Interviewer: The target is an inhibitor I9 domain-containing protein from Micrococcaceae: MRGPKNDPSLRHPGPPAVGRGTIDGLILQVKKGSDRDEVDKKVARALEKFDVAAKPGLTMFDGSFVYSLEPGFKETRLDEVSEALEKLPEVTSVEPDSQARMQ

The starting antibody Fv is: VH: EVQLVESGAEVKKPGSSVKVSCKASGDSFRNYYYSWVRQAPGQGLEWMGGIFLMFYNTNYAQKFQGRVTITADESTSTAYMELSSLRSEDTAVYYCARTPAEAPKPGGTYSKRYVWGQGTTVTVSS VL: QSALTQPASVSGSLGQSVTISCTGSSSDVENFPYVSWYQQHPGKAPNLMIYDTIRLSGVSNRFSGSKSGNTASLTISGLQAEDEADYYCSSFNDDRLRVFGGGTKLTVL

Computed backbone of the complex, before any changes:
């Protein structure tokens, strides 16, 4: 049984993001001590089969790696993309950067 | 110089709600993660939740899920925390804190960029 | 969610060194992402001193952070009266939510 962290249905829904229904950014939680440059290369390679180019962004205070995507991909492919990235040994979770706020 | 100024002390009855504001001065409001941390008298720090406007990322501690709402107004550079269904155990000092979204780098990140408000005392009594 | 365990109090004499421990209740510290250390003087807001093993600029070099096995540690060398305060460790649980340890009161003798 998947825990809440790995269940895409428990991810925060995005607020009014540009390109509704399109994911144009990802937040990757990675194992501590991962080499940013090496993870960036692996992410770019893993996304090639989806015709998505990833540009590395910030490393966040919680250690997450932010990526902007150009082009983005349809939200319906999020599980597929997340699964591919989670196969990377450094990656522990994948979330879209568009997060729901509590109402 | 960046400052976080919180709203004044509040005395509340059980069952009511409180909304604490946290006004930031200085730098861009969007590039920071704003957190709410409370501290009951004589107790430790308890993280309640936070918001990062650039990604509309709002996270809440499970203990407060359903009772706390964190919002922000970019036009006034103000973050808000509303806690509903107040109980006497919610009596505490409520701090807002600002964290740069980007992680610290060796030799380049100053502690003064990690700013806390002065704290807002909320007293819940009948 | 994970709890971070700290001793309730530690003490040391002026000029000596003390170490404050921070241990995860159910996870290896190596898997505890980015343990941070905060100092809080009475009546004041906390202040971030160390992120992981990085001492922030403006923080005295008498403060250092380290890890060994399942324990992160804050070491304060050359104790001064002003170091008397409460110290908190912090990290992120499996849901990426911030968690604080219970705090350690440092008494300078």
């Amino acid at each position: 049984m998947r825990g809440p962290k790995n269940d895409p249905s428990l991810r925060h829904p995005g607020p009014p993001a540009v390109g509704r229904g399109t994911i144009d950014g990802l937040i990757l939680q990675v194992k501590k001590g991962s080499d940013r440059d090496e993870v960036d290369k692996k992410v770019a390679r893993a996304l090639e089969k989806f015709d998505v180019a990833a540009k590395p962004g910030l490393t966040m205070f919680d250690g997450s790696f932010v990526y902007s995507l150009e082009p983005g991909f349809k939200e319906t492919r999020l599980d597929e993309v997340s699964e591919a990235l989670e196969k990377l040994p450094e990656v522990t979770s994948v979330e879209p950067d568009s997060q729901a706020r509590m109402q | 110089e960046v400052q976080l100024v919180e709203s004044g002390a509040e005395v509340k009855k059980p069952g009511s709600s409180v909304k604490v504001s946290c006004k930031a001065s200085g730098d861009s409001f969007r590039n920071y993660y704003y957190s709410w941390v409370r501290q009951a008298p004589g107790q430790g720090l308890e993280w309640m939740g936070g918001i990062f406007l650039m990604f509309y990322n709002t996270n809440y501690a499970q203990k407060f899920q359903g009772r706390v709402t964190i919002t922000a107004d970019e036009s006034t550079s103000t973050a808000y925390m509303e806690l509903s269904s107040l109980r006497s155990e919610d009596t505490a000092v409520y701090y807002c804190a600002r964290t740069p979204a980007e992680a610290p780098k060796p030799g380049g990140t100053y502690s003064k960029r990690y700013v806390w408000g002065q704290g807002t005392t909320v007293t819940v009594s009948s | 969610q994970s709890a971070l365990t700290q001793p309730a109090s530690v003490s040391g004499s002026l000029g000596q060194s003390v170490t404050i421990s921070c241990t995860g209740s159910s996870s290896d510290v190596e898997n505890f992402p980015y343990v941070s250390w905060y100092q809080q003087h009475p009546g004041k807001a906390p202040n971030l001193m160390i992120y992981d093993t990085i001492r922030l600029s403006g923080v005295s070099n008498r403060f250092s952070g380290s890890k060994s096995g399942n324990t992160a540690s804050l070491t304060i060398s050359g104790l001064q009266a002003e170091d008397e305060a409460d110290y908190y460790c912090s990290s992120f649980n499996d849901d990426r939510l911030r968690v604080f340890g219970g705090g350690t009161k440092l008494t300078v003798l």

Designer: All structures and binding changes here are computed predictions, not measurements.

Interviewer: Numbering each chain sequentially, what is the net effect of light-chain S36R on binding?

Designer: A predicted net loss. This CDR-L1 serine only grazes target Phe61, and with arginine the complex cannot be placed reliably. The longer, charged side chain may not fit beside that ring.

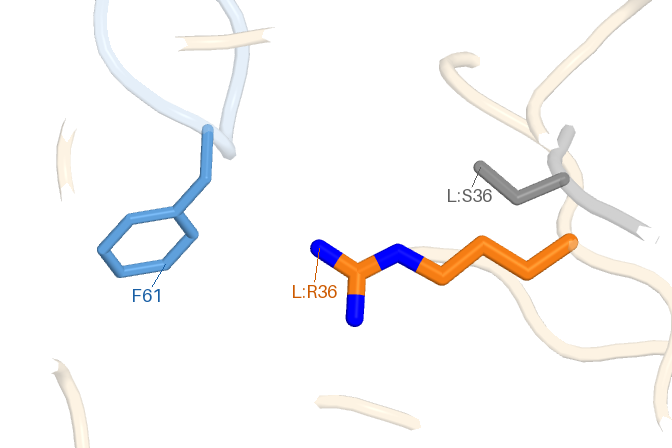
Light-chain S36R beside target Phe61, with the old side chain gray, the new one orange and the target blue. Only one of the repeated predictions is pictured each time, with dashes for its possible hydrogen bonds; the text goes by what most predictions agree on, which may be fewer bonds.

Interviewer: Is binding preserved, improved or reduced by light-chain N93T?

Designer: Improved, in the prediction, so this becomes the parent for the next step. In CDR-L3, asparagine has no consistent contact, while threonine brushes target Gln29. The pose shifts, bringing heavy-chain Phe55 against target Gly25 and light-chain Arg96 against target Ile27, so the benefit may be indirect.

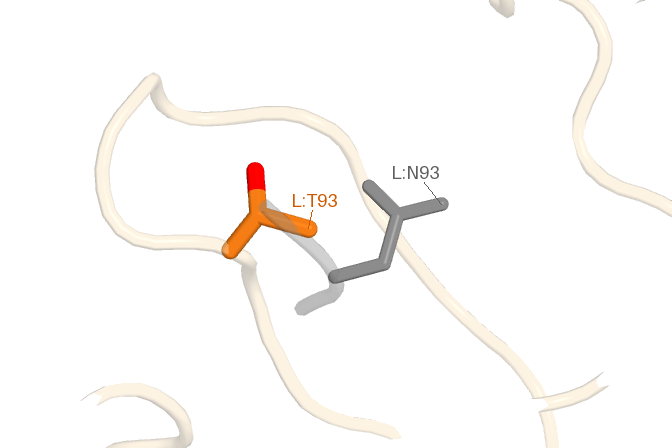
Light-chain N93T, with no target residue close enough to draw.

Interviewer: Tell me what heavy-chain Y56N does to affinity.

Designer: It lowers predicted affinity. The CDR-H2 tyrosine rests against target His12 and Pro15, whereas asparagine hardly reaches the proline, probably for lack of the broad ring. Heavy-chain Phe55 picks up target Met60 as the antibody shifts, but the packing gained in the previous step disappears.

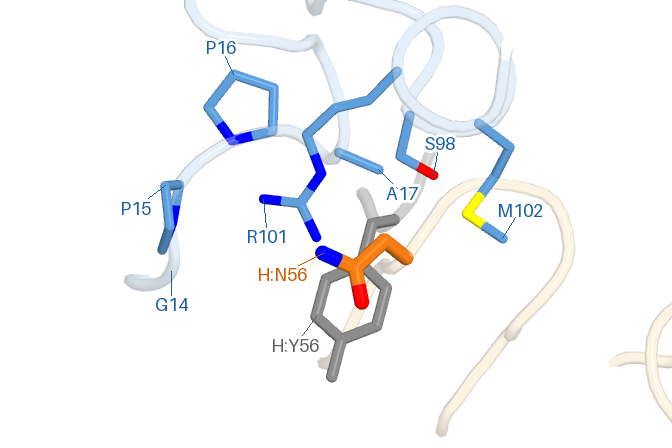
Heavy-chain Y56N near target Gly14, Pro15, Pro16 and Ser98.

Interviewer: Would heavy-chain E102N count as affinity-maturing?

Designer: No, it sharply erodes predicted affinity. This CDR-H3 glutamate skims target Leu58 through Phe61, and asparagine leaves the binding arrangement uncertain. Such light contacts don't explain so large a loss.

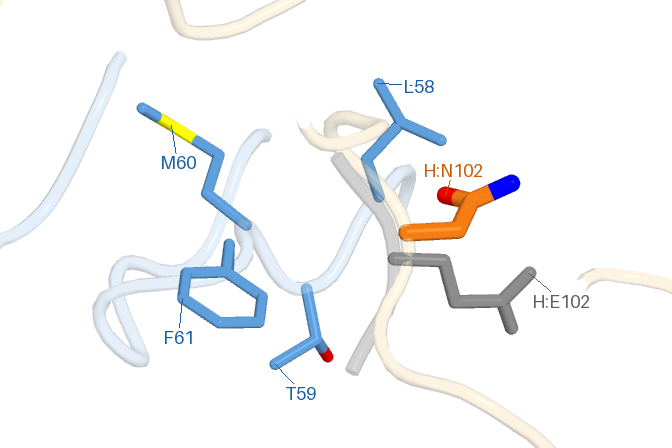
Heavy-chain E102N beside target Leu58, Thr59, Met60 and Phe61.

Interviewer: What is the net effect of heavy-chain E102K?

Designer: A large computed loss, again without a dependable pose. Both a neutral and a positive replacement fare badly, so glutamate's charge or its influence on loop shape may matter, although it forms no salt bridge with the target.

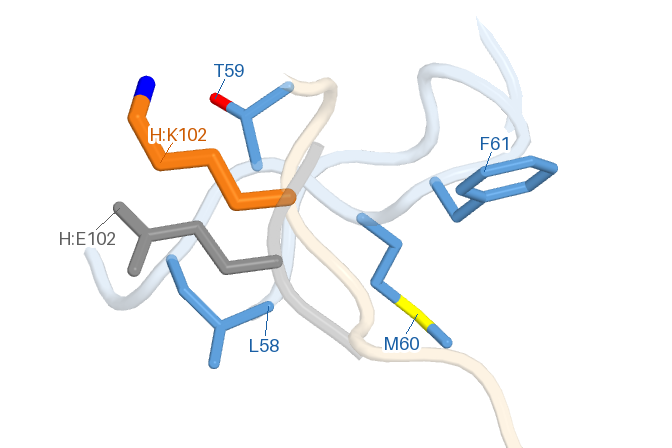
Heavy-chain E102K laid onto the parent's pose, beside target Leu58 through Phe61.

Interviewer: Does light-chain R96F preserve, improve or reduce binding?

Designer: It greatly reduces modelled binding. This CDR-L3 arginine forms salt bridges with target Asp62 and Glu95, hydrogen-bonds to Ser64, and lies against Ile27 and Gln29. Phenylalanine cannot supply those polar interactions, which may be why no trustworthy pose emerges.

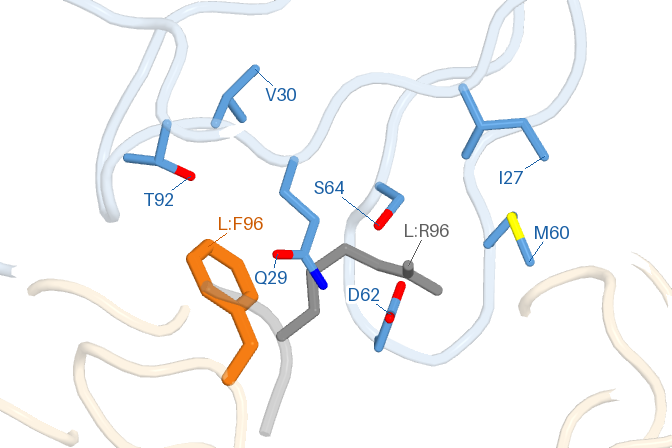
Light-chain R96F among target Ile27, Gln29, Asp62 and Ser64.

Interviewer: What does heavy-chain N31S do to affinity?

Designer: It is predicted to lower it. Neither residue at this CDR-H1 position touches the target consistently. The pose moves, but the contacts offer no explanation.

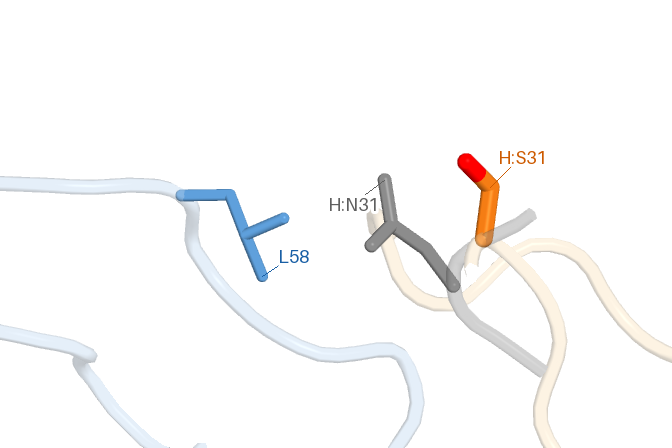
Heavy-chain N31S with target Leu58.

Interviewer: Is light-chain F92Y an affinity-maturing substitution?

Designer: No, computed affinity falls. Either ring in CDR-L3 sits against target Phe61 and Asp62. The pose changes, and light-chain Arg96 even gains a backbone hydrogen bond with target Gln29. The added hydroxyl may be awkward to accommodate, though the contacts don't show why.

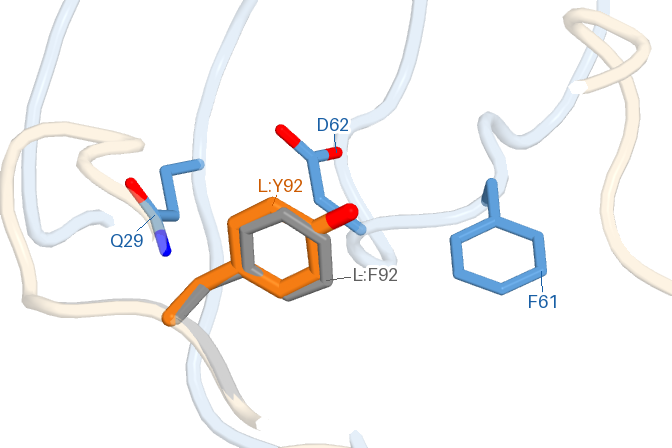
Light-chain F92Y, with the parent laid onto the new pose, near target Gln29, Phe61 and Asp62.

Interviewer: What is the net effect when the parent takes heavy-chain R113I?

Designer: A predicted gain, and it is carried forward with light-chain N93T. The CDR-H3 arginine makes no lasting contact, while isoleucine meets target Phe61, plausibly giving that ring a better hydrophobic partner. In the shifted pose, heavy-chain Phe52 reaches target Val66, heavy-chain Ala101 reaches target Leu58, and heavy-chain Asn57 hydrogen-bonds to the backbone of target Ser98. In exchange, target Phe61 loses its backbone hydrogen bond with heavy-chain Ala101 and its contact with light-chain Leu48.

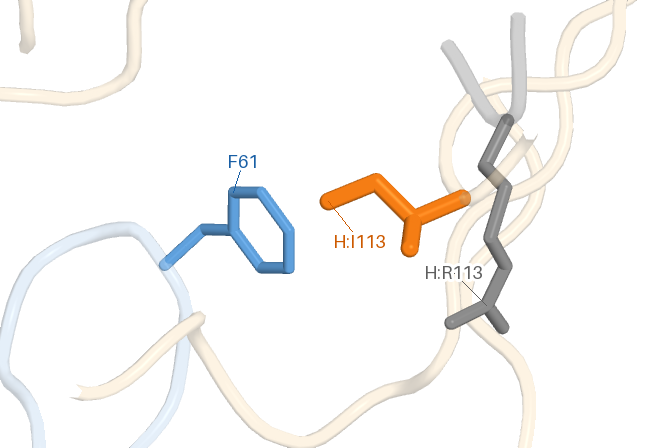
Heavy-chain R113I beside target Phe61.

Interviewer: Is binding preserved, improved or reduced following heavy-chain F55I?

Designer: Greatly reduced, by prediction. The CDR-H2 phenylalanine covers target Gly25, Ile27, Val66 and Asp97, with backbone hydrogen bonding to Ser98. Isoleucine loses the glycine and serine contacts. As the pose shifts, heavy-chain Phe52 leaves target Ile27 and Val66, and heavy-chain Asn57 loses its bond to target Pro96, though heavy-chain Ala101 regains its backbone bond. The flat ring seems to seat this loop in a way that a branched hydrophobic side chain cannot.

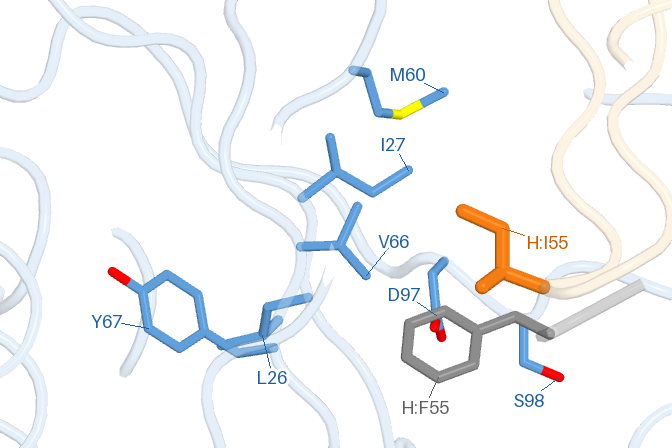
Heavy-chain F55I among target Ile27, Val66, Asp97 and Ser98.

Interviewer: Tell me how light-chain D94N affects affinity.

Designer: It raises predicted affinity and joins the parent. Both residues at this CDR-L3 position make a backbone hydrogen bond with target Gln29, so the contacts don't account for the gain. Removing a negative charge might help a loop that faces target Asp62 and Glu95.

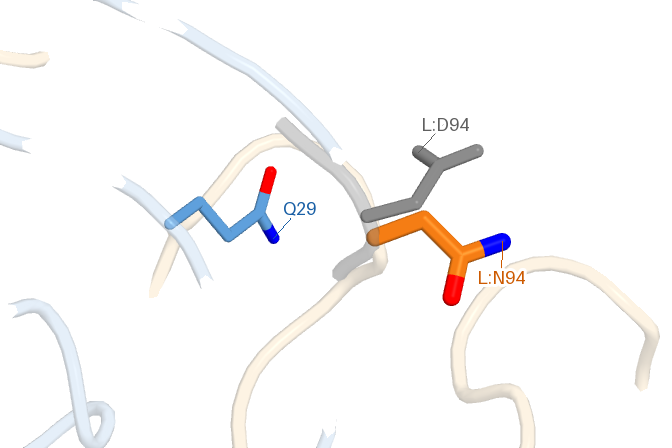
Light-chain D94N beside target Gln29.

Interviewer: Would light-chain F92Y mature affinity in this parent?

Designer: No, it erodes modelled affinity again. The ring still meets target Phe61 and Asp62, and the pose again moves. The same result in two backgrounds suggests that the hydroxyl itself is unwelcome.

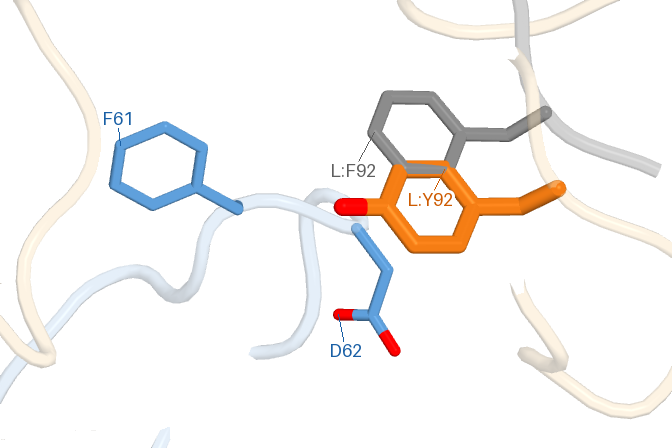
Light-chain F92Y beside target Phe61 and Asp62.

Interviewer: What is the net effect of heavy-chain N57S?

Designer: A large predicted loss. This CDR-H2 asparagine nestles against target Ile27, Asp97 and Ser98, hydrogen-bonding to Glu95, Ser98 and the backbones of Pro96 and Ser98. Serine merely brushes target His12 and is probably too short to sustain that network. Among other changes, light-chain Asn94 loses its bond to target Gln29, and light-chain Lys67 approaches the similarly charged target Lys32.

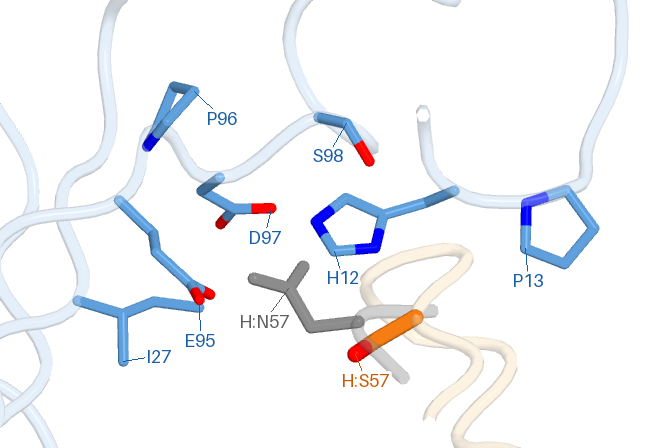
Heavy-chain N57S near target His12, Ile27 and Glu95 through Ser98.

Interviewer: With light-chain R96L, is binding preserved, improved or reduced?

Designer: Strongly reduced in the prediction, with no reliable placement. Like phenylalanine, leucine cannot replace arginine's salt bridges to target Asp62 and Glu95 or its hydrogen bond to Ser64. Both substitutions suggest that hydrophobic bulk is a poor trade for positive charge here.

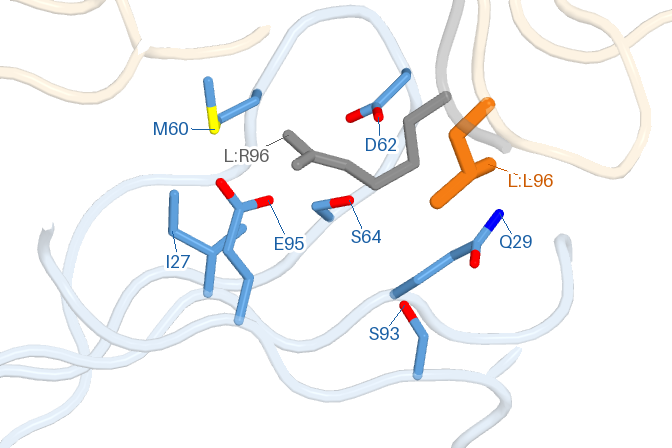
Light-chain R96L laid onto the parent's pose, near target Gln29, Asp62, Ser64 and Glu95.

Interviewer: What does light-chain R98F do to affinity?

Designer: It lowers computed affinity sharply. This CDR-L3 arginine only grazes target Phe61, and phenylalanine holds no stable contact. The pose shifts, adding contacts such as light-chain Pro33 with target Lys32. However, heavy-chain Phe52 leaves target Val66, and heavy-chain Asn57 loses its bonds to the backbones of target Pro96 and Ser98. The arginine may therefore help position its neighbours.

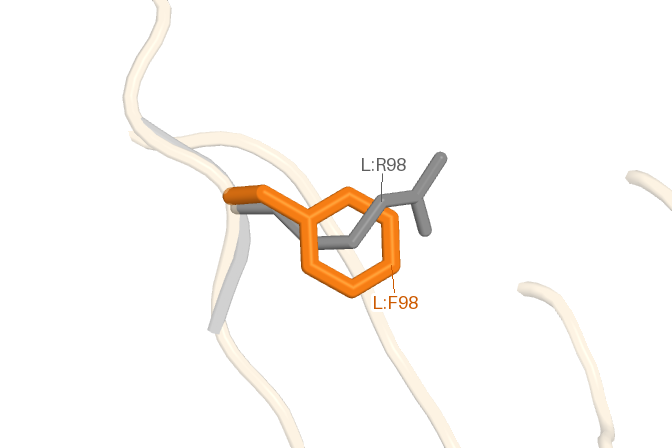
Light-chain R98F, with the parent laid onto the new pose and no target residue close enough to draw.

Interviewer: Which design comes out best overall?

Designer: The one combining heavy-chain R113I with light-chain N93T/D94N. It has a confidently modelled interface and is predicted to bind far better than the start: VH: EVQLVESGAEVKKPGSSVKVSCKASGDSFRNYYYSWVRQAPGQGLEWMGGIFLMFYNTNYAQKFQGRVTITADESTSTAYMELSSLRSEDTAVYYCARTPAEAPKPGGTYSKIYVWGQGTTVTVSS VL: QSALTQPASVSGSLGQSVTISCTGSSSDVENFPYVSWYQQHPGKAPNLMIYDTIRLSGVSNRFSGSKSGNTASLTISGLQAEDEADYYCSSFTNDRLRVFGGGTKLTVL

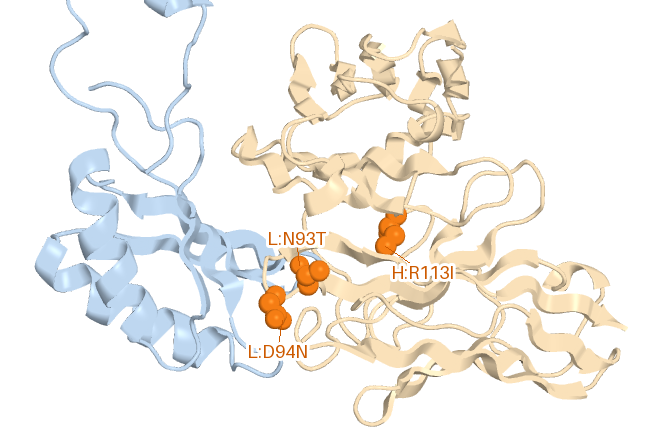
The final complex, with the target pale blue, the antibody pale orange, and heavy-chain R113I and light-chain N93T/D94N as orange spheres.

Interviewer: What does this target want from a binder?

Designer: The predictions favor a hydrophobic enclosure for the target's loop residue Phe61, including heavy-chain Pro104 and Ile113 and light-chain Tyr51 and Phe92. On the target's strands, they favor aromatic heavy-chain Phe52 and Phe55 over target Ile27 and Val66. Alongside, they favor tyrosine at heavy-chain 56 and the amide of heavy-chain Asn57, which bonds to target Glu95, Pro96 and Ser98.

They also favor matched charges. Light-chain Arg96 pairs with target Asp62 and Glu95, with threonine and neutral asparagine preferred nearby at light-chain 93 and 94. Light-chain Asp52 pairs with target Lys32, though no substitution tests it.

They argue against shrinking heavy-chain residues 55 to 57, making light-chain 96 hydrophobic, adding a hydroxyl at light-chain 92 or putting arginine at light-chain 36. They also favor keeping heavy-chain Asn31 and Glu102 and light-chain Arg98, whose replacements cost predicted binding even though these residues make little direct contact.